# Designing a nanobody against an ArnR1-like winged helix-turn-helix protein

The target is an ArnR1-like winged helix-turn-helix domain-containing protein from Candidatus Bathyarchaeota archaeon.

Target sequence: MAVNKSSGNSHRGRLDIISDILEASRRKVRKTQLMYRCNLSFKQVEHYLGFLLERKLLCHVDGDPCTFKITSKGERFLQAYKSLLRLMG

Starting nanobody, numbered sequentially along the chain: QVQLVESGGGSVQPGESLRLSCQASGRISDLSSVAWYRQAPGKQRELVARIYNTGVKLYGDSAWGRFTISRDNTRNTVYLQMTSLNVEDTAVYYCNGAKKLSEDPLDIDDYWGRGTQVTVSS

Structure prediction before any mutation:
């Protein structure tokens, strides 16, 4: 039986997942570290990374396609999202 | 419904190269992204590489530095160029096409080919 009592575990919205990934990528990170830190499946991390790279919220580090870091655009997105959350309060 | 057909698999010796091709029944540009996955006996299927319509590429750890994914819209084909092959690359390679249904990254239709065998042995 999986540990499902993380029942405090609510379904995260799309923007919450994006925010979690961007937060975890302030320092360079690998795909597997993102899976662990952000509680993502292989499918989730693949498609979210693609989405973030396409929108330039995230970038590869030093030509290494397996290592990622938040961009300045990603930082601005994260700040804007957190501001919206504070307003909804 | 989109059908994907892989080709180019076969047997090679360590150090050699192969190019896999994936051709779509419809226009390959109608898919949001196309990927190669592989599955070795007794292992889980793993991403090798994915290419998006924007040209963005995502590679799995096993492919980094040796494999290149590319797309030719005029030939309606996505390629996986594999170099410096070793025994650990032996697997069935599958083409995957994803069609985006909304701005939700997980809201996609997946299409899978039947796979092509790649065997690397001395």
């Amino acid at each position: 039986m999986a540990v499902n009592k993380s029942s405090g575990n609510s379904h995260r919205g799309r923007l919450d997942i994006i925010s979690d990934i961007l937060e975890a990528s302030r320092r360079k990170v690998r795909k597997t570290q993102l899976m662990y830190r952000c509680n993502l499946s292989f499918k989730q991390v693949e498609h979210y990374l693609g989405f973030l790279l396409e929108r330039k919220l995230l970038c590869h580090v030093d030509g290494d396609p397996c290592t990622f870091k938040i961009t300045s655009k990603g930082e601005r997105f994260l700040q804007a999202y957190k501001s919206l959350l504070r307003l909804m309060g | 419904q989109v059908q994907l057909v892989e080709s180019g698999g076969g047997s090679v010796q360590p150090g050699e190269s192969l190019r896999l091709s994936c051709q779509a029944s419809g226009r390959i540009s109608d898919l949001s992204s196309v990927a190669w996955y592989r599955q070795a006996p007794g292992k889980q299927r793993e991403l090798v590489a994915r290419i998006y319509n924007t040209g963005v590429k995502l590679y799995g750890d096993s492919a980094w530095g040796r494999f290149t994914i590319s797309r030719d819209n005029t030939r309606n084909t996505v390629y996986l160029q594999m170099t410096s092959l070793n025994v650990e690359d032996t697997a069935v390679y599958y083409c995957n096409g994803a069609k985006k249904l909304s701005e939700d990254p997980l809201d996609i239709d997946d299409y899978w080919g039947r796979g092509t065998q790649v065997t690397v042995s001395s």

All structures and binding outcomes here come from computational predictions of the interface, and none is measured.

## Round 1

Q: Judge the nanobody with Y52M and P105S: does predicted binding drop?

A: Yes, it drops sharply. In the parent sequence, the best design so far, Y52 in CDR2 lies against target G50 and E54, while P105 in CDR3 nestles among target R14, H47, Y48 and F51. The variant cannot be placed with confidence. Both mutations remove a rigid ring from a mostly helical surface, and either could be responsible. Neither is kept.

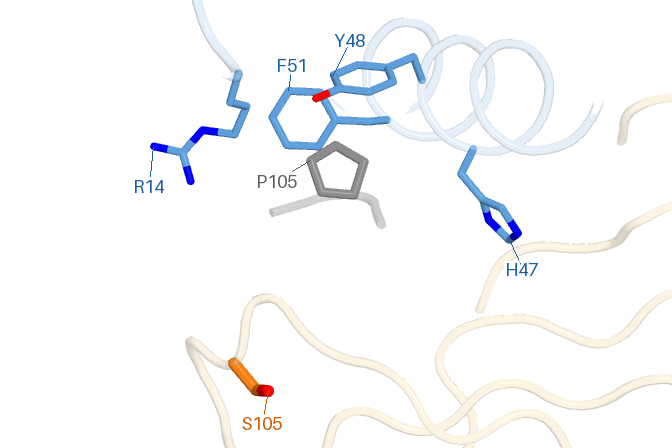
P105S, overlaid on the parent's pose near target R14, H47, Y48 and F51, with the old side chain gray, the new one orange and target residues blue. Here and below, any dashes link polar atoms that lie close in one sampled model; the discussion ignores those that don't recur across predictions.

## Round 2

Q: Gain, loss or no change from Y52H with I108T?

A: A large predicted loss, with no reliable pose, so the parent stays. Histidine offers target G50 and E54 a smaller, more polar ring. Threonine shortens the CDR3 side chain that rests on target K43 and H47. Losing nonpolar surface is a plausible cause at either site.

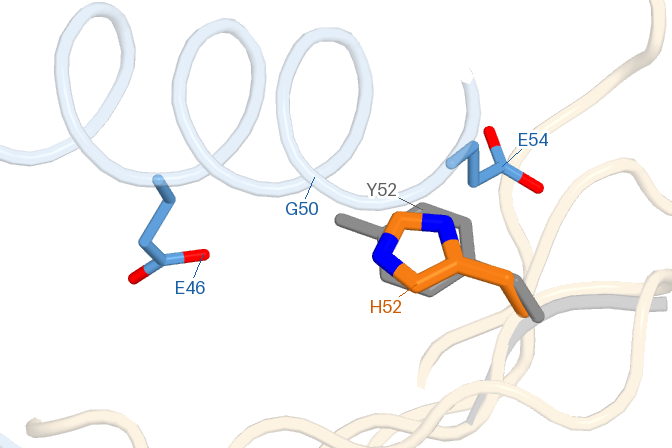
Y52H, overlaid on the parent's pose near target E46, G50 and E54.

## Round 3

Q: How would you characterise the binding outcome of Y59R with I108F?

A: Severely impaired binding is predicted. Y59 in CDR2 leans on P65 in a target loop, and aromatic rings suit proline well. Arginine replaces that ring with a flexible, charged chain, while phenylalanine may crowd target K43 and H47. No dependable pose emerges to tell these effects apart, and both are dropped.

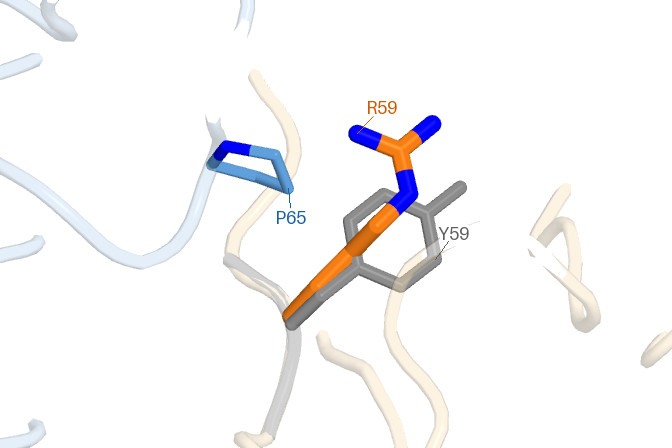
Y59R, overlaid on the parent's pose near target P65.

## Round 4

Q: Does L106F weaken or strengthen binding?

A: It weakens predicted binding, though less than the earlier variants do. L106 in CDR3 touches target K43, Q44, H47 and Y48. Phenylalanine might seem a good partner for those rings, but its pose is uncertain, and it may be too bulky so close to the helix. The parent is unchanged.

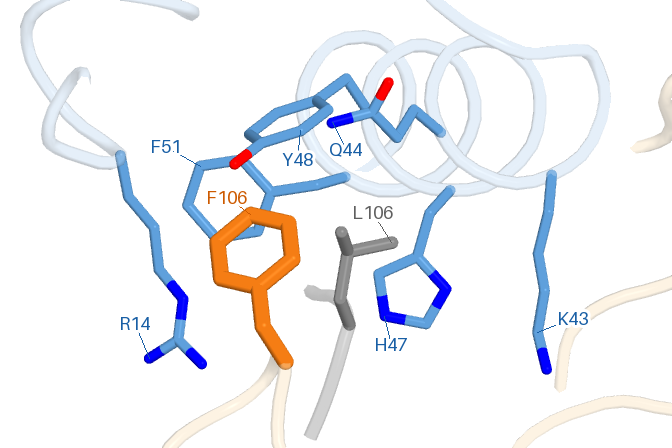
L106F with target R14, K43, Q44, H47, Y48 and F51.

## Round 5

Q: What is the binding consequence of R50S with D104A?

A: Greatly reduced binding in the prediction, with no trustworthy pose. R50 in CDR2 forms a salt bridge with target E46, which short, neutral serine cannot replace. D104 in CDR3 only grazes target R14 and Y48. The salt bridge is the more obvious casualty, although this pair cannot prove it. Both are discarded.

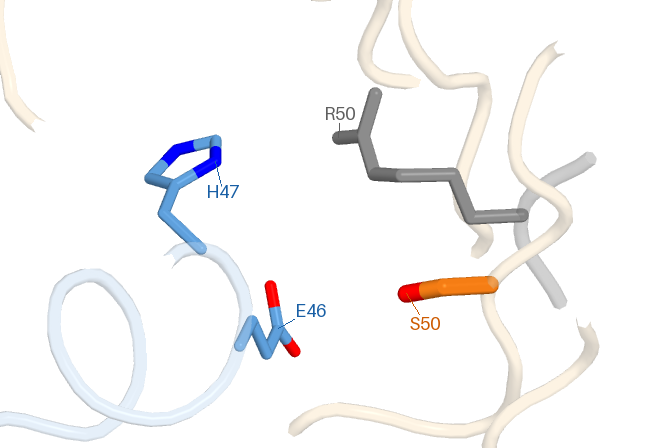
R50S with target E46 and H47.

## Round 6

Q: How does R50N stack up against the parent sequence?

A: Far behind it in predicted binding, so it is set aside. Asparagine can form hydrogen bonds, but it lacks the reach and charge that arginine brings to target E46, and the model finds no convincing complex. This single mutation shows that position 50 matters in its own right.

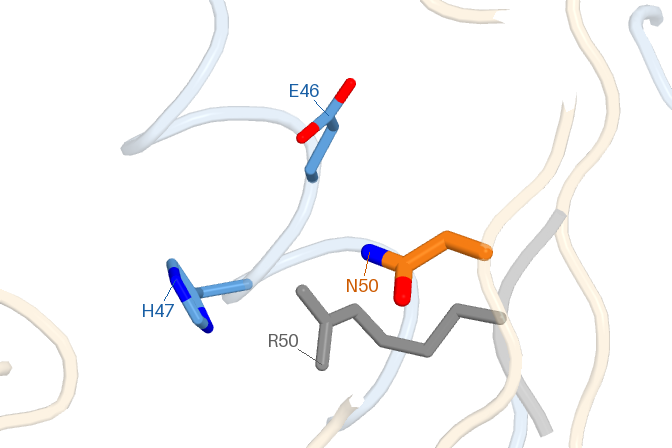
R50N with target E46 and H47.

## Round 7

Q: Judge the L106A variant: does predicted binding drop?

A: No, it climbs, and L106A enters the parent sequence. Alanine keeps leucine's contacts with target Q44 and Y48 and gives up those with K43 and H47. Nearby, the nanobody's D104 gains a hydrogen bond to target Y48.

Together with the L106F result, this suggests that space is tight and a small side chain lets CDR3 settle more comfortably. A residue that touches more of the target does not necessarily fit it better.

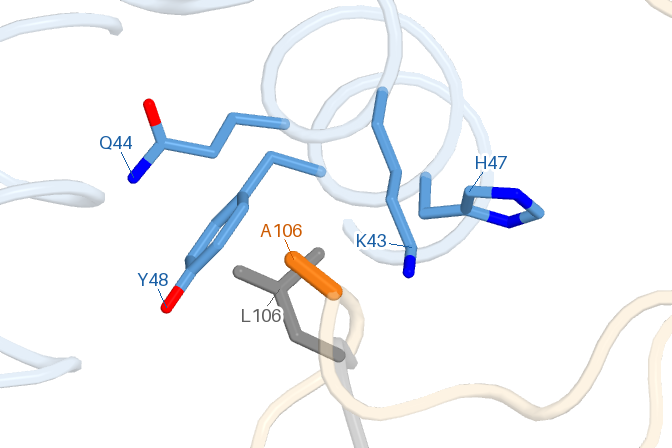
L106A with target K43, Q44, H47 and Y48.

## Round 8

Q: Gain, loss or no change from S33T with L58I?

A: A heavy predicted loss, and neither is carried forward. S33 in CDR1 just brushes target H47, while L58 in CDR2 sits against target E46 and the strand residue F68. Both mutations look mild, yet each adds a branch next to the backbone, which may disturb a close fit. The pose is too uncertain to say which matters.

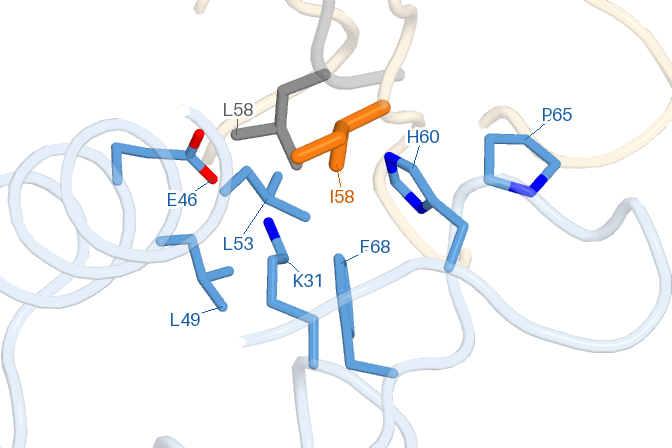
L58I with target K31, E46, L49, L53, H60, P65 and F68.

## Round 9

Q: How would you characterise the binding outcome of L58M with P105T?

A: Strongly impaired binding is predicted, without a credible pose. Methionine stays hydrophobic but offers target E46 and F68 a different shape. Threonine removes the proline that now rests on target H47, Y48 and F51, and may also loosen CDR3. The effects cannot be separated, and the parent keeps both residues.

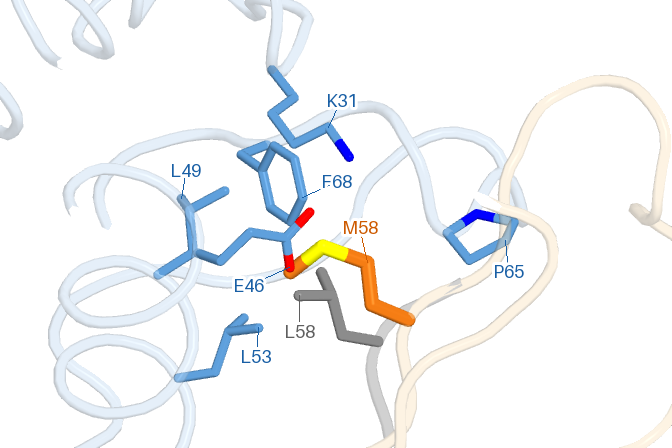
L58M with target K31, E46, L49, L53, P65 and F68.

## Round 10

Q: Does R50K with T54Y weaken or strengthen binding?

A: It greatly weakens predicted binding, and the pair is rejected. In the parent, R50 pairs with target E46 and also touches H47, while T54 in CDR2 hydrogen-bonds to target E54. Lysine keeps the charge but changes its geometry, and tyrosine is much larger than threonine. With no secure pose, either remains a suspect.

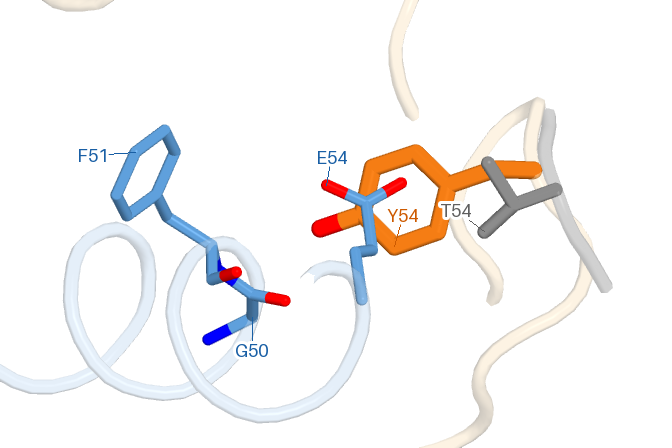
T54Y, overlaid on the parent's pose near target G50, F51 and E54.

## Round 11

Q: What is the binding consequence of R50K alone?

A: Much reduced binding is predicted, again without a reliable pose, so R50 stays. Positive charge is apparently not enough in this setting. Arginine's broad, flat tip may meet target E46 and H47 in a way that lysine's compact amino group cannot with these neighbours.

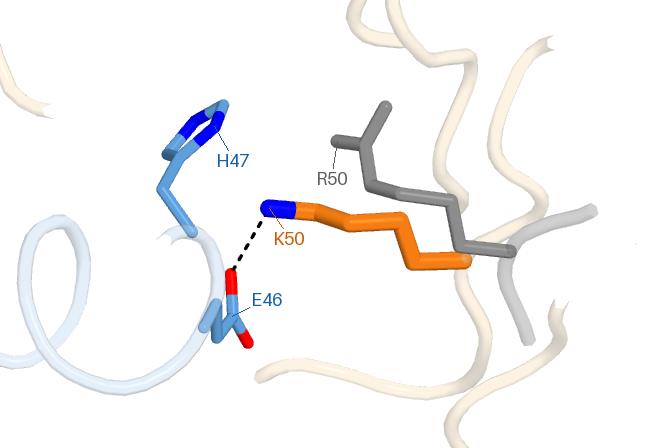
R50K with target E46 and H47.

## Round 12

Q: How does R50K with Y52F stack up against the parent sequence?

A: Far ahead of it in predicted binding, and both mutations are adopted. K50 keeps the salt bridge to target E46, lies along that side chain and hydrogen-bonds to target H47. Y52 had a hydrogen bond to the backbone of target E46 and touched G50 and E54. F52, lacking the hydroxyl, rests on target H47 and G50 instead. Glycine has no side chain, so a flat ring can come close to the helix there.

Elsewhere, the nanobody's framework Y37 adds packing against target E46. T54 loses its hydrogen bond to target E54, and D104 loses its contact with target R14.

The same lysine that hurts beside tyrosine works beside phenylalanine. Perhaps removing the hydroxyl lets the ring shift and lysine reach both partners. Y52F is not tested alone, so the gain belongs to the pair.

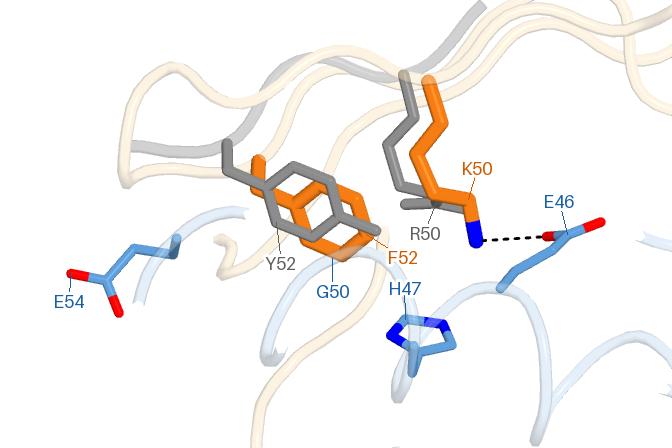
Y52F and R50K with target E46, H47, G50 and E54.

## Round 13

Q: Judge the I108G variant: does predicted binding drop?

A: Yes, steeply, and I108 is retained. Glycine makes a backbone hydrogen bond to target K43 but loses isoleucine's packing against K43 and H47. The damage spreads: Y37 no longer packs against target E46, and the hydrogen bonds from K50 to target H47 and from D104 to target Y48 disappear. Isoleucine seems to brace the wider interface, so the trimming that helps at 106 does not transfer here.

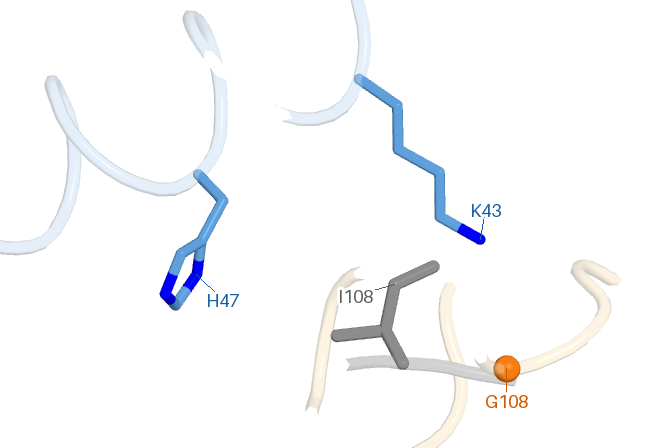
I108G with target K43 and H47.

## Round 14

Q: Gain, loss or no change from D110N?

A: A large predicted loss, with the pose left in doubt. D110 in CDR3 makes only a glancing contact with target K43, which does not explain so large an effect. Its negative charge may attract that lysine or help shape the loop, and neutral asparagine could fail at either job. The parent keeps D110.

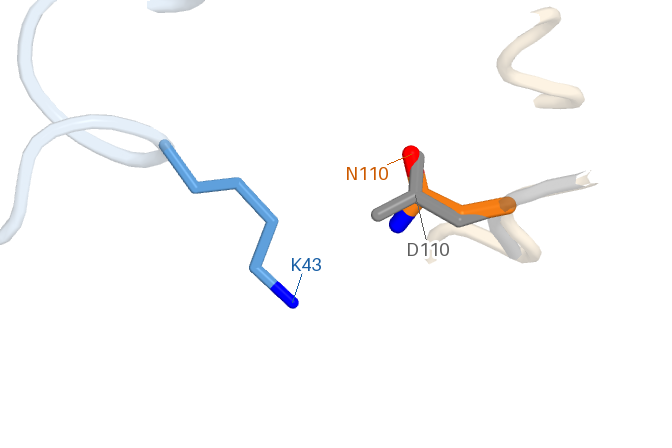
D110N, overlaid on the parent's pose near target K43.

## Round 15

Q: How would you characterise the binding outcome of F52N?

A: Badly impaired binding is predicted, and F52 stays. Small, polar asparagine probably cannot cover target H47 and G50 as the ring does, and no convincing pose results. Because nothing else changes, this is direct evidence that position 52 matters.

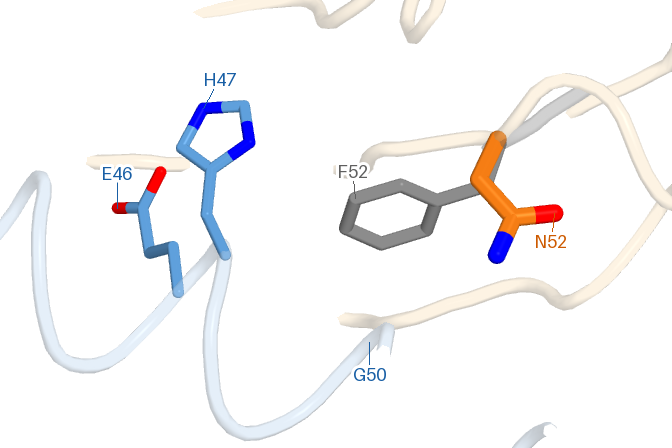
F52N, overlaid on the parent's pose near target E46, H47 and G50.

## Round 16

Q: Does V56K with Y59R weaken or strengthen binding?

A: It sharply weakens predicted binding, leaving no dependable pose. V56 in CDR2 contacts target L53 and E54. Lysine could in principle pair with that glutamate, but it sacrifices a compact hydrophobic contact. Arginine again takes the ring away from target P65. Neither is isolated, and neither is kept.

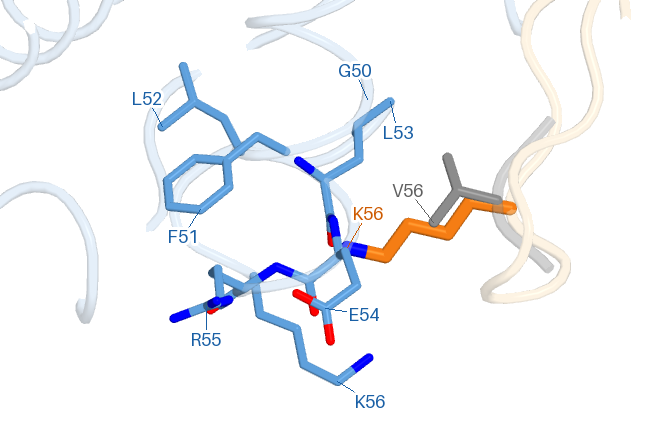
V56K, overlaid on the parent's pose near target G50, F51, L52, L53, E54, R55 and K56.

## Round 17

Q: What is the binding consequence of F52Y with L58T?

A: Greatly reduced binding is predicted, so the parent stands. Putting the hydroxyl back beside target H47 and G50 recreates the K50 and Y52 combination that fares poorly in round 11. Threonine also replaces the leucine that now spans target E46, L49 and F68 with something shorter and more polar. Either could explain why the model cannot settle on a pose.

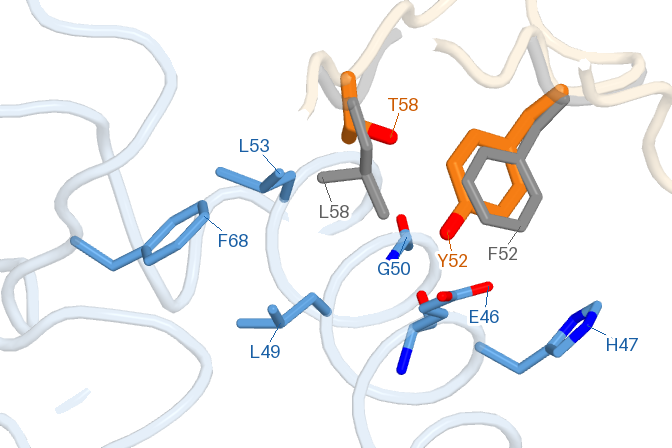
L58T and F52Y with target E46, H47, L49, G50, L53 and F68.

## Round 18

Q: How does F52M with D110T stack up against the parent sequence?

A: Far behind it in predicted binding, with no reliable placement. Methionine is hydrophobic but offers target H47 and G50 no flat face, while threonine removes the negative charge near target K43. Both positions are sensitive to single mutations, so both may contribute. The pair is dropped.

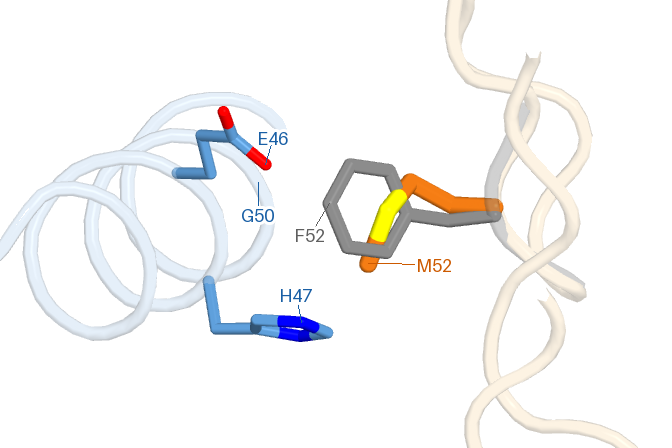
F52M, overlaid on the parent's pose near target E46, H47 and G50.

## The best design and what the target wants

The best design comes from round 12 and carries R50K, Y52F and L106A. Its predicted binding is far better than the starting nanobody's, and its interface is modelled with confidence.

Final sequence: QVQLVESGGGSVQPGESLRLSCQASGRISDLSSVAWYRQAPGKQRELVAKIFNTGVKLYGDSAWGRFTISRDNTRNTVYLQMTSLNVEDTAVYYCNGAKKLSEDPADIDDYWGRGTQVTVSS

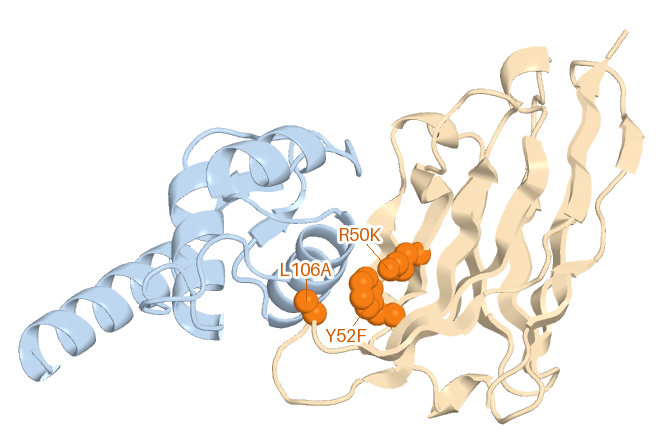
The whole final complex, with the target pale blue, the nanobody pale orange and the side chains that differ from the start as orange spheres.

The predictions favor a close fit along the target helix from K43 to E54, centred on E46 and H47. They favor a long, positive side chain at nanobody position 50 and an aromatic ring at 52, best of all lysine with phenylalanine. Framework Y37 and L47 help enclose target E46.

In CDR3, they favor small alanine at 106 against target Q44 and Y48, isoleucine at 108 against target K43 and H47, and aspartate at 110. P105 sits among target R14, H47, Y48 and F51, and D104 hydrogen-bonds to target Y48.

The nanobody's T54, V56, L58 and Y59 extend the interface over target L49, L53, E54, P65 and F68, and framework D61 forms a salt bridge with target R30. Positions 54, 56, 58, 59, 104 and 105 are changed only in paired mutations, so the case for keeping each is less direct.

The predictions disfavor short neutral residues at 50, lysine at 50 beside tyrosine at 52, loss of the ring at 52, bulk at 106, glycine at 108 and loss of the charge at 110.